# Fitting a minibinder to dihydrofolate reductase

Our target was a bacterial dihydrofolate reductase, the enzyme that makes tetrahydrofolate. The site combined a helical surface with neighboring loops, mixing basic and hydrophobic side chains.

The target's sequence: MIISFVVAMDDHRLIGANCRLPWHLSADLKYFRRLTMGKPILMGRGTHESIGRPLPGRHNIVVTHNPHYEAPGCTVVPTVEAGLQAAGEAEEVMVIGGAALYQQLLPQAHRIYLTLIWGTFRGDTWFPDFDPADWTEVWREDHGPDSQNPYPYSFIRLERAIGKKQGGTGPPC

We began with this 75-residue minibinder: MTEEEFKKLSPEEQEKYLDQFQDFFSDVAFYYEKKGKKELAAKAFELFYDAAFGGSEDYDELQKEMEDEFNRFIR

In silico complex, binder last:
């Protein structure tokens, strides 16, 4: 099973402000819908509440330690591990946030579907630090602003380099 | 269209339907935002996100209501 992150961030890795996106970027939301449709989506409670309902056409999995949390139309699980198991035999699970979930899963993540918004926004939530040497940019698409996308932005696909986390320093001599 | 009608569409047809209304609500939302009409912009952004996330509303009816509001605004 491939563990993929779907994330949009600004020039300083900002991903949120007051449990909302700091921008309105129509192209990013179309890309998000296309990437996630028909797949399991894994999110924290904060992200679920920010969206406000289950996303149609997708298996919504919400991670929370609250055993009484009610999210009709979603699969509620107590741990990240239980969330990955709830995705079942899916080929790819789409991790859609928030910051705590990205932090917990980053060591296991295989792919990042990254949207870079070229600007600086105010907010309170950031994507975790990661080592760029562990990731290879395999695809990129740059866009200027337009009437529905008031900031320049780039879609970037990053893939984890296989073997770097396995101590691929060669055989013991 | 109704939720029942939407579910009968092919995946490609569903995406075209959602794109059409996402584009409409986005255009209206950004227009009102530029005009400083915060309440009207917020209303349009709500429908923009609803369509963007895969929606469940009858957007044809909502588009007509929003066009009527817009026509009264620009009269």
């Amino acid at each position: 099973m491939i563990i993929s992150f779907v994330v949009a961030m600004d020039d300083h890795r900002l991903i949120g402000a007051n449990c909302r996106l700091p921008w309105h970027l129509s192209a990013d939301l179309k890309y998000f819908r296309r990437l996630t449709m028909g797949k399991p989506i894994l999110m924290g409670r904060g992200t679920h509440e920010s969206i406000g309902r289950p996303l149609p056409g997708r298996h919504n999995i919400v991670v929370t330690h609250n055993p009484h949390y009610e999210a009709p139309g979603c699969t509620v699980v107590p741990t990240v591990e239980a969330g990955l198991q709830a995705a079942g035999e899916a080929e790819e699970v789409m991790v859609i946030g928030g910051a705590a979930l990205y932090q917990q899963l980053l060591p296991q993540a295989h792919r990042i579907y990254l949207t870079l918004i070229w600007g600086t926004f105010r907010g309170d939530t950031w994507f975790p630090d990661f080592d760029p040497a562990d990731w290879t940019e395999v695809w990129r698409e740059d866009h200027g602003p337009d009437s529905q996308n008031p900031y320049p932005y780039s879609f970037i696909r990053l893939e984890r380099a296989i073997g770097k986390k396995q101590g691929g320093t060669g055989p013991p001599c | 269209m109704t939720e029942e009608e939407f579910k009968k569409l092919s995946p490609e047809e569903q995406e075209k339907y959602l794109d059409q209304f996402q584009d409409f609500f986005s255009d209206v939302a950004f227009y009102y935002e530029k005009k400083g009409k915060k309440e009207l912009a917020a209303k349009a952004f709500e429908l923009f996100y609803d369509a963007a996330f895969g929606g469940s509303e009858d957007y044809d009816e909502l588009q007509k209501e929003m066009e009527d509001e817009f026509n009264r605004f620009i009269r």

Every structure and outcome here was computed, and none was checked by experiment. Each candidate carried one binder mutation and was compared with the parent, the best design up to that point.

## 1. Leu18Val

We start in the binder's second helix, where Leu18 rested against the target's Arg33. With Leu18Val, the predicted binding weakened. Valine still touched Arg33, but binder Glu15 lost its salt bridge there. Perhaps the shorter side chain supported the arginine less well.

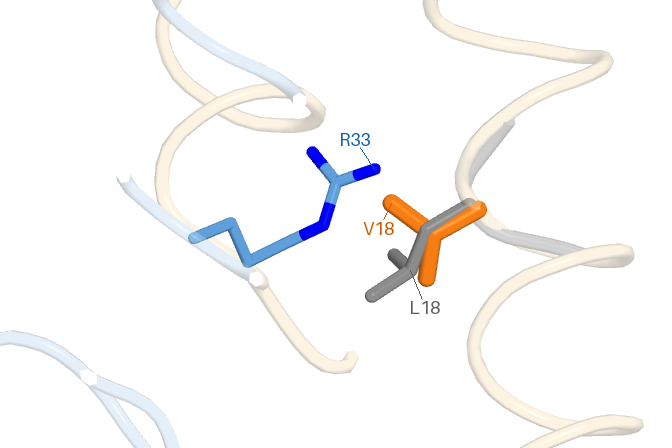
Leu18Val beside Arg33, with the old side chain gray, the new one orange and target residues blue. Dashes in these pictures mark polar contacts in a single prediction; the text counts only contacts that most of the models share.

## 2. Asp19Glu

Binder Asp19 touched the target's Lys30 and formed a salt bridge with Arg33. Next to the parent, Asp19Glu was predicted to bind worse. Glutamate kept the lysine contact but lost the bridge, suggesting that its extra carbon misplaced the charge.

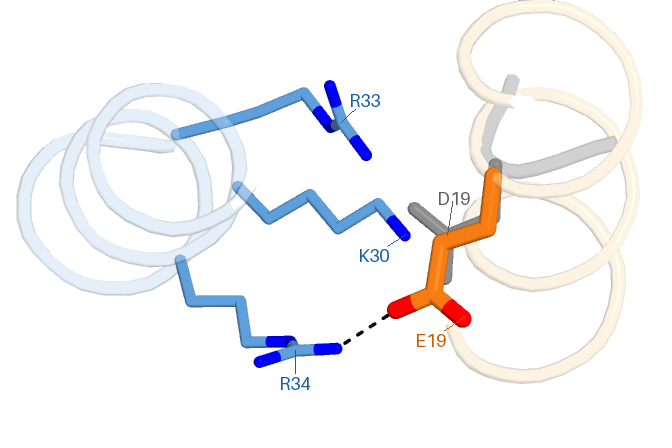
Asp19Glu with target Lys30, Arg33 and Arg34.

## 3. Gln22Phe

Binder Gln22 hydrogen-bonded to the target's Arg33 and Ser26, including the serine's backbone, and leaned on Lys30. With Gln22Phe in place, modelled binding fell sharply. The ring touched target Ser26, Leu29 and Lys30, but apparently could not make up for the lost hydrogen bonds.

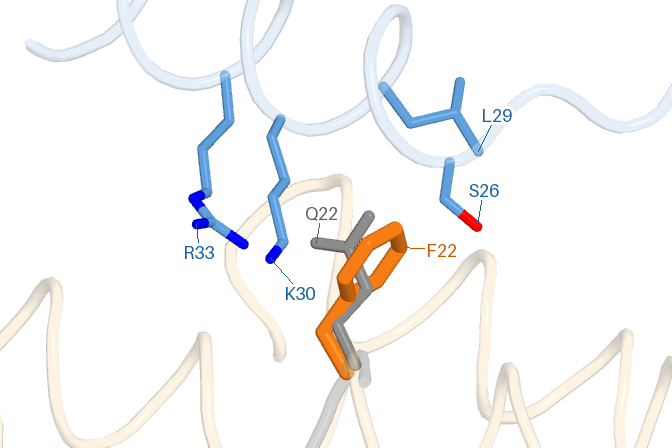
Gln22Phe with target Ser26, Leu29, Lys30 and Arg33.

## 4. Phe45Thr

Over in the third helix, binder Phe45 lay against the target's His24. Swapping in Phe45Thr left predicted binding about the same. Threonine made no lasting contact, and binder Ser26 and Phe30 lost some packing, so those interactions seemed dispensable.

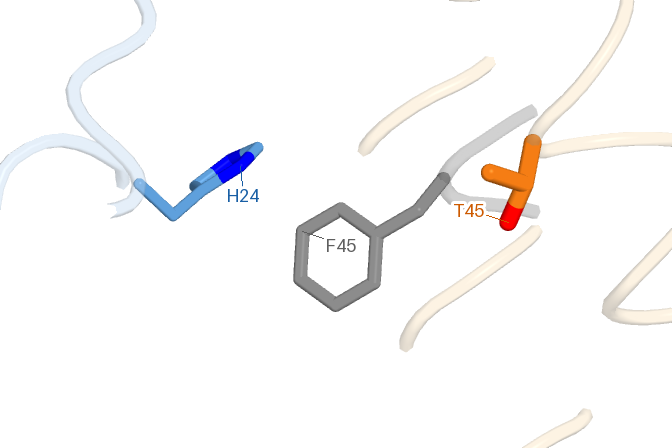
Phe45Thr near target His24.

## 5. Leu18Tyr

Back to binder Leu18, alongside the target's Arg33. The Leu18Tyr candidate was expected to bind worse than the parent. Tyrosine also touched Arg33, so the contacts offered no clear explanation.

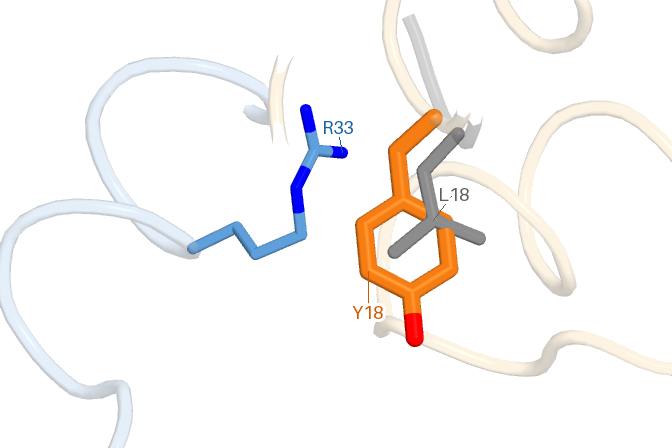
Leu18Tyr beside target Arg33.

## 6. Asp23Tyr

Binder Asp23 formed a salt bridge with the target's Lys30 and met Gln148 through packing and a backbone hydrogen bond. With Asp23Tyr, computed binding was far worse. The Gln148 contacts survived, but the bridge went and other contacts shifted. Binder Asp19 paired with Lys30 instead, apparently an inadequate substitute.

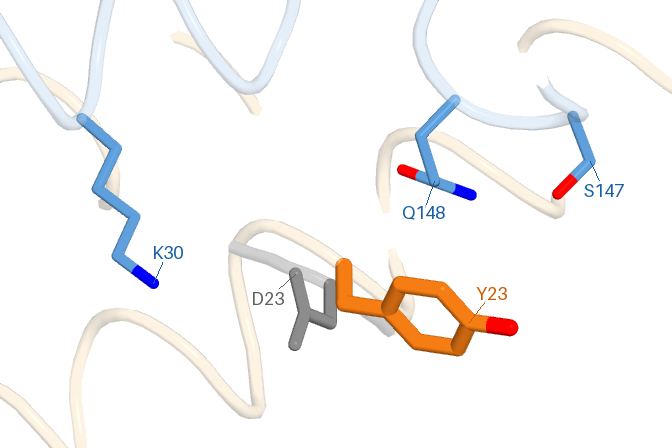
Asp23Tyr with target Lys30, Ser147 and Gln148.

## 7. Ala52Val

Binder Ala52 sat against the target's Leu29, its backbone hydrogen-bonded to Arg33. Ala52Val produced a far weaker predicted binder. No reliable bound arrangement emerged, so we can only suspect that a branched side chain lacked room.

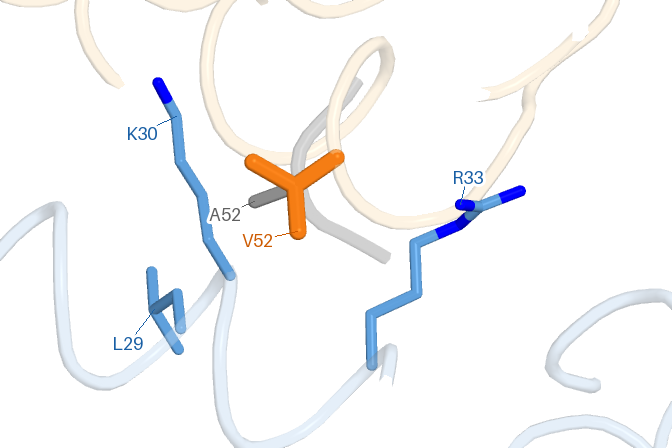
Ala52Val with target Leu29, Lys30 and Arg33.

## 8. Glu15Leu

Binder Glu15 made a salt bridge with the target's Arg33. Compared with the parent, Glu15Leu was predicted to bind worse. Leucine touched the arginine but could not complement its charge, the likely cost. Binder Phe53 also lost contact with target Ile51.

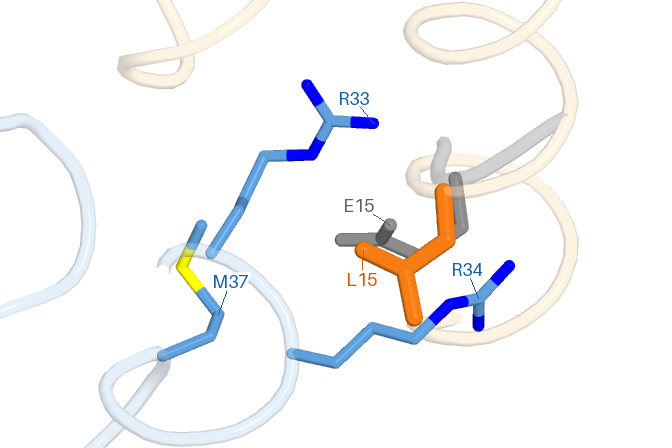
Glu15Leu with target Arg33, Arg34 and Met37.

## 9. Gly55Tyr

Now consider the loop after the third helix, where binder Gly55 only grazed the target's Arg53 and Pro56. With Gly55Tyr, modelled binding improved, and this candidate became the parent.

Tyrosine lay against target Arg53, Pro54 and Pro56 and hydrogen-bonded to the backbone of Arg53 and Pro54. Prolines offer good surfaces for aromatic rings, and these additions probably outweighed the loss of binder Phe53's contact with target Ile51.

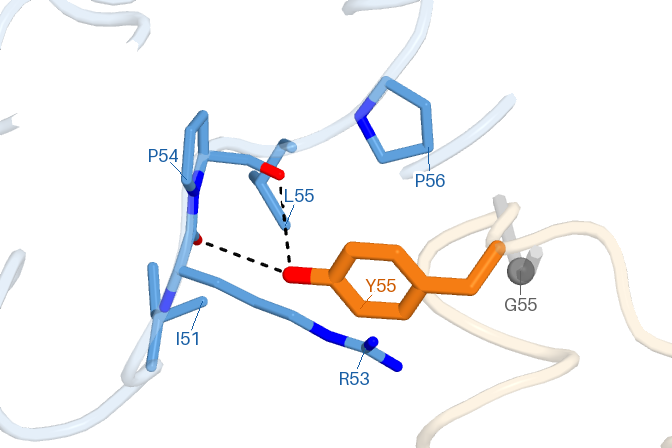
Gly55Tyr with target Arg53, Pro54 and Pro56.

## 10. Gln22Arg

Recall that binder Gln22 hydrogen-bonded to the target's Ser26 and Arg33. Swapping in Gln22Arg made predicted binding much weaker. Arginine kept a hydrogen bond to Ser26 but brought positive charge close to target Lys30. Binder Glu15 and Asp23 lost their salt bridges and Leu18 its Arg33 contact, although Asp19 paired with Lys30. As with phenylalanine, breaking glutamine's network probably hurt, here compounded by repulsion.

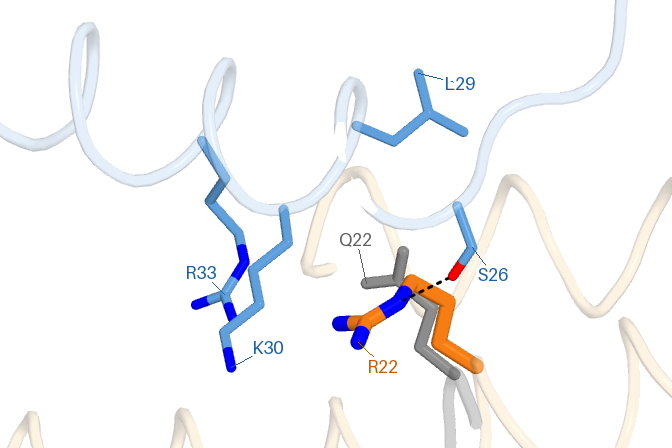
Gln22Arg with target Ser26, Leu29, Lys30 and Arg33.

## 11. Phe45Glu

We return to binder Phe45, against the target's His24. The Phe45Glu candidate was expected to bind worse than the parent. Glutamate found no stable partner, and although binder Phe48 reached His24, Phe30 came away from target His24, Gln148 and Pro150. Since threonine had been tolerated, the charge or this wider disturbance was a likelier cause than the missing ring.

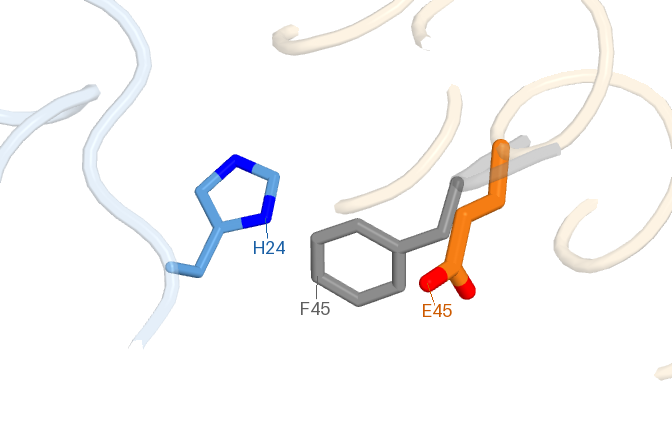
Phe45Glu near target His24.

## 12. Leu18Glu

Binder Leu18 offered the target's Arg33 a hydrophobic contact. With Leu18Glu in place, computed binding dropped steeply. Glutamate formed a salt bridge with Arg33, but binder Glu15 lost its own, and Tyr55 shifted from target Pro54 toward Leu55. Together with valine and tyrosine, this suggested that leucine's particular shape mattered more than another charge.

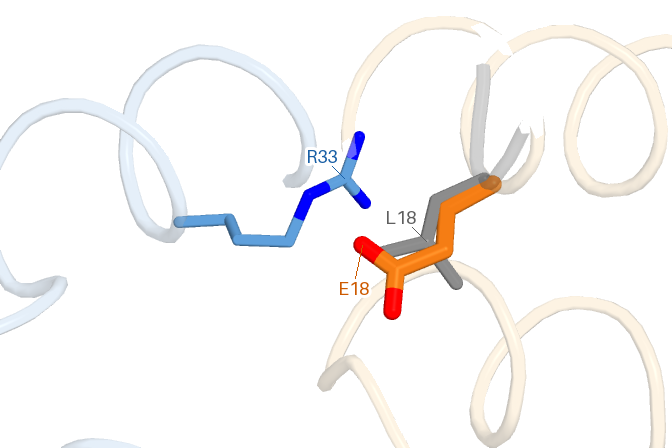
Leu18Glu beside target Arg33.

## 13. Asp27Tyr

Binder Asp27 hydrogen-bonded to the target's Gln148. Swapping in Asp27Tyr left predicted binding essentially unchanged. Tyrosine merely brushed Gln148, and binder Tyr55 lost its packing against target Pro54. Aspartate's hydrogen bond apparently contributed little.

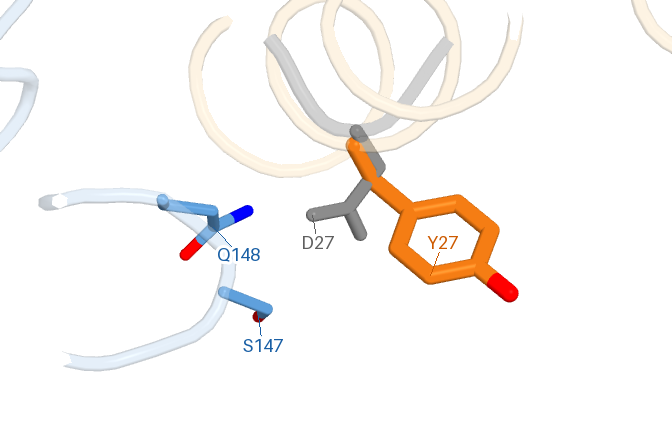
Asp27Tyr with target Ser147 and Gln148.

## 14. Ser26Val

The binder's own Ser26 touched and hydrogen-bonded to the target's Gln148. Next to the parent, Ser26Val was predicted to bind better, and it was carried forward alongside Tyr55. Valine gave up the hydrogen bond but nestled against both Gln148 and the target's Ser26. Filling that space was plausibly worth more than the polar interaction.

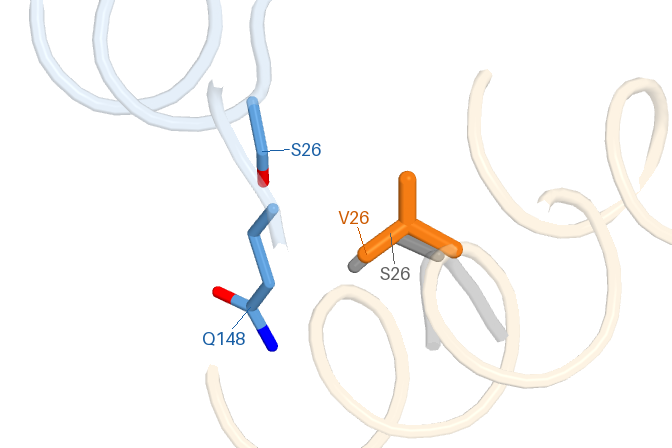
Binder Ser26Val with target Ser26 and Gln148.

## 15. Phe45Tyr

Binder Phe45 still lay beside the target's His24. With Phe45Tyr, modelled binding stayed about level. The ring kept that contact, while other contacts shifted, including binder Asp23 trading its backbone hydrogen bond with target Gln148 for a bond to target Ser26. The added hydroxyl seemed to offer nothing.

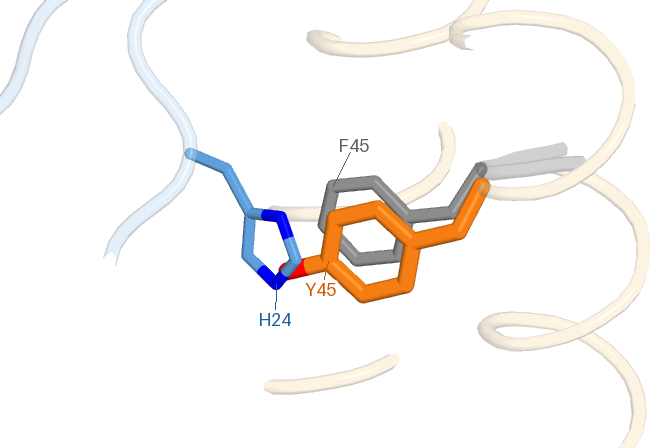
Phe45Tyr near target His24.

## 16. Glu46Lys

Binder Glu46, in the third helix, had no persistent contact with the target. Swapping in Glu46Lys left predicted binding much like the parent's. Lysine made none either, which probably explains why reversing the charge mattered so little.

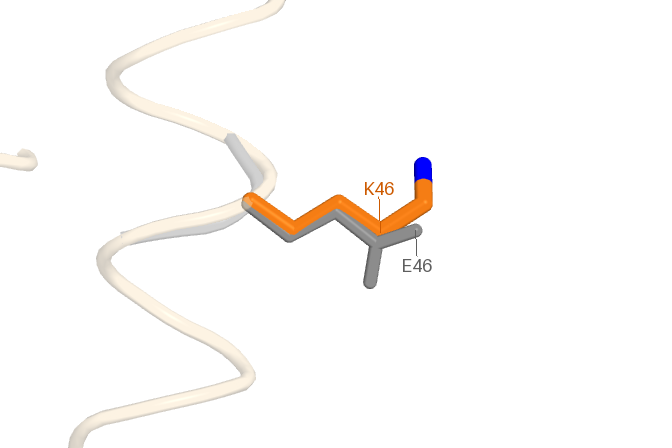
Glu46Lys, with no target residue close enough to draw.

## 17. Ile74Asn

Binder Ile74, in the fourth helix, also lay outside the interface. The Ile74Asn candidate was expected to bind about as well as the parent. Asparagine likewise engaged nothing on the target, consistent with a bystander position.

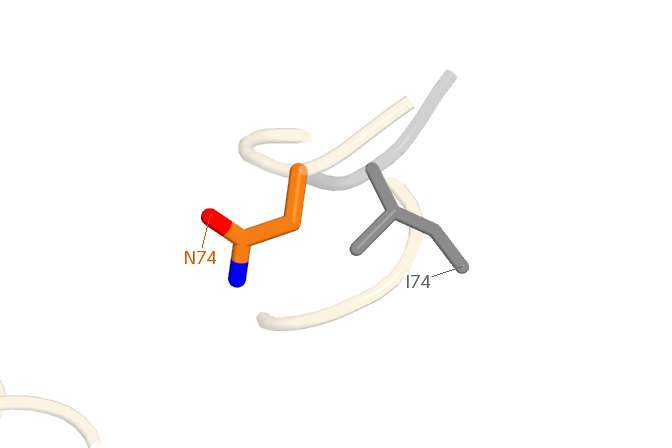
Ile74Asn, with no target residue nearby to show.

## 18. Asp27Ile

Again we look at binder Asp27, hydrogen-bonded to the target's Gln148. With Asp27Ile, computed binding held roughly steady. Isoleucine rested against Gln148, and among other shifts binder Asp19 gained a salt bridge with target Arg34. As with tyrosine, the position appeared permissive.

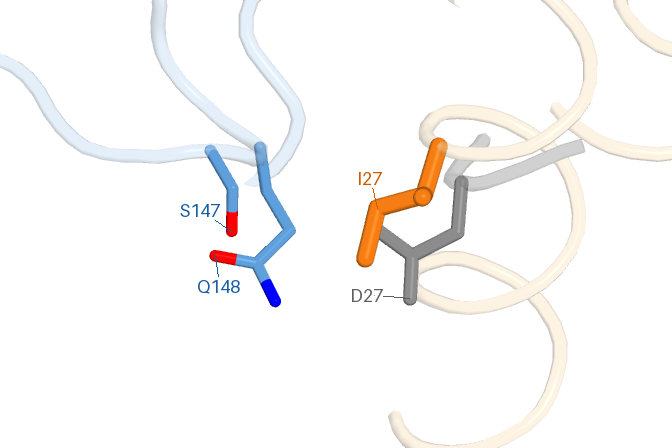
Asp27Ile with target Ser147 and Gln148.

## What the target wanted

The best design was candidate 14, which carried Gly55Tyr and Ser26Val. It was predicted to bind far better than the starting design, with a confidently modelled interface.

Its sequence: MTEEEFKKLSPEEQEKYLDQFQDFFVDVAFYYEKKGKKELAAKAFELFYDAAFGYSEDYDELQKEMEDEFNRFIR

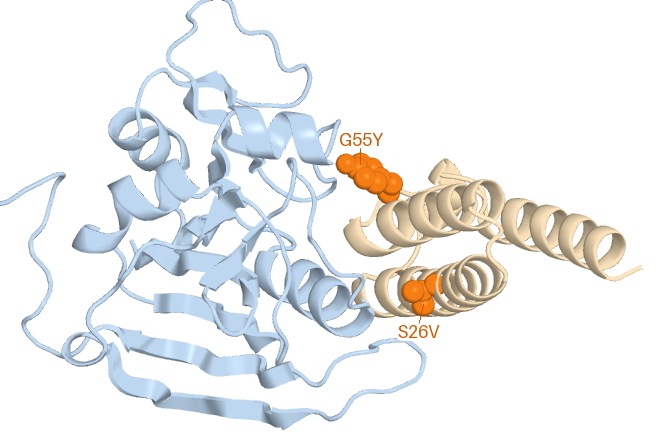
The final complex, with the target pale blue, the binder pale orange and the mutated side chains as orange spheres.

So what should we take away? Around the target's Lys30 and Arg33, the predictions favored well-placed binder acids at Glu15, Asp19 and Asp23, with leucine at 18 and a neutral, hydrogen-bonding glutamine at 22. Beside target Leu29, they favored the small Ala52.

The predicted gains came from filling space at the binder's contact surface: a tyrosine at 55 against the target's proline-bearing loop, and a compact hydrophobic valine at 26 between target Ser26 and Gln148. Binder Phe30, Phe48, Tyr49 and Phe53 supplied aromatic contacts, and Asp50 and Glu57 paired with target Arg53, though none was mutated to test its importance.

Binder positions 27, 46 and 74 tolerated the mutations tried, and 45 accepted threonine or tyrosine. The predictions argued against glutamate at 18 or 45, a longer acid at 19, a ring or positive charge at 22, removing the charge at 15 or 23, and extra bulk at 52.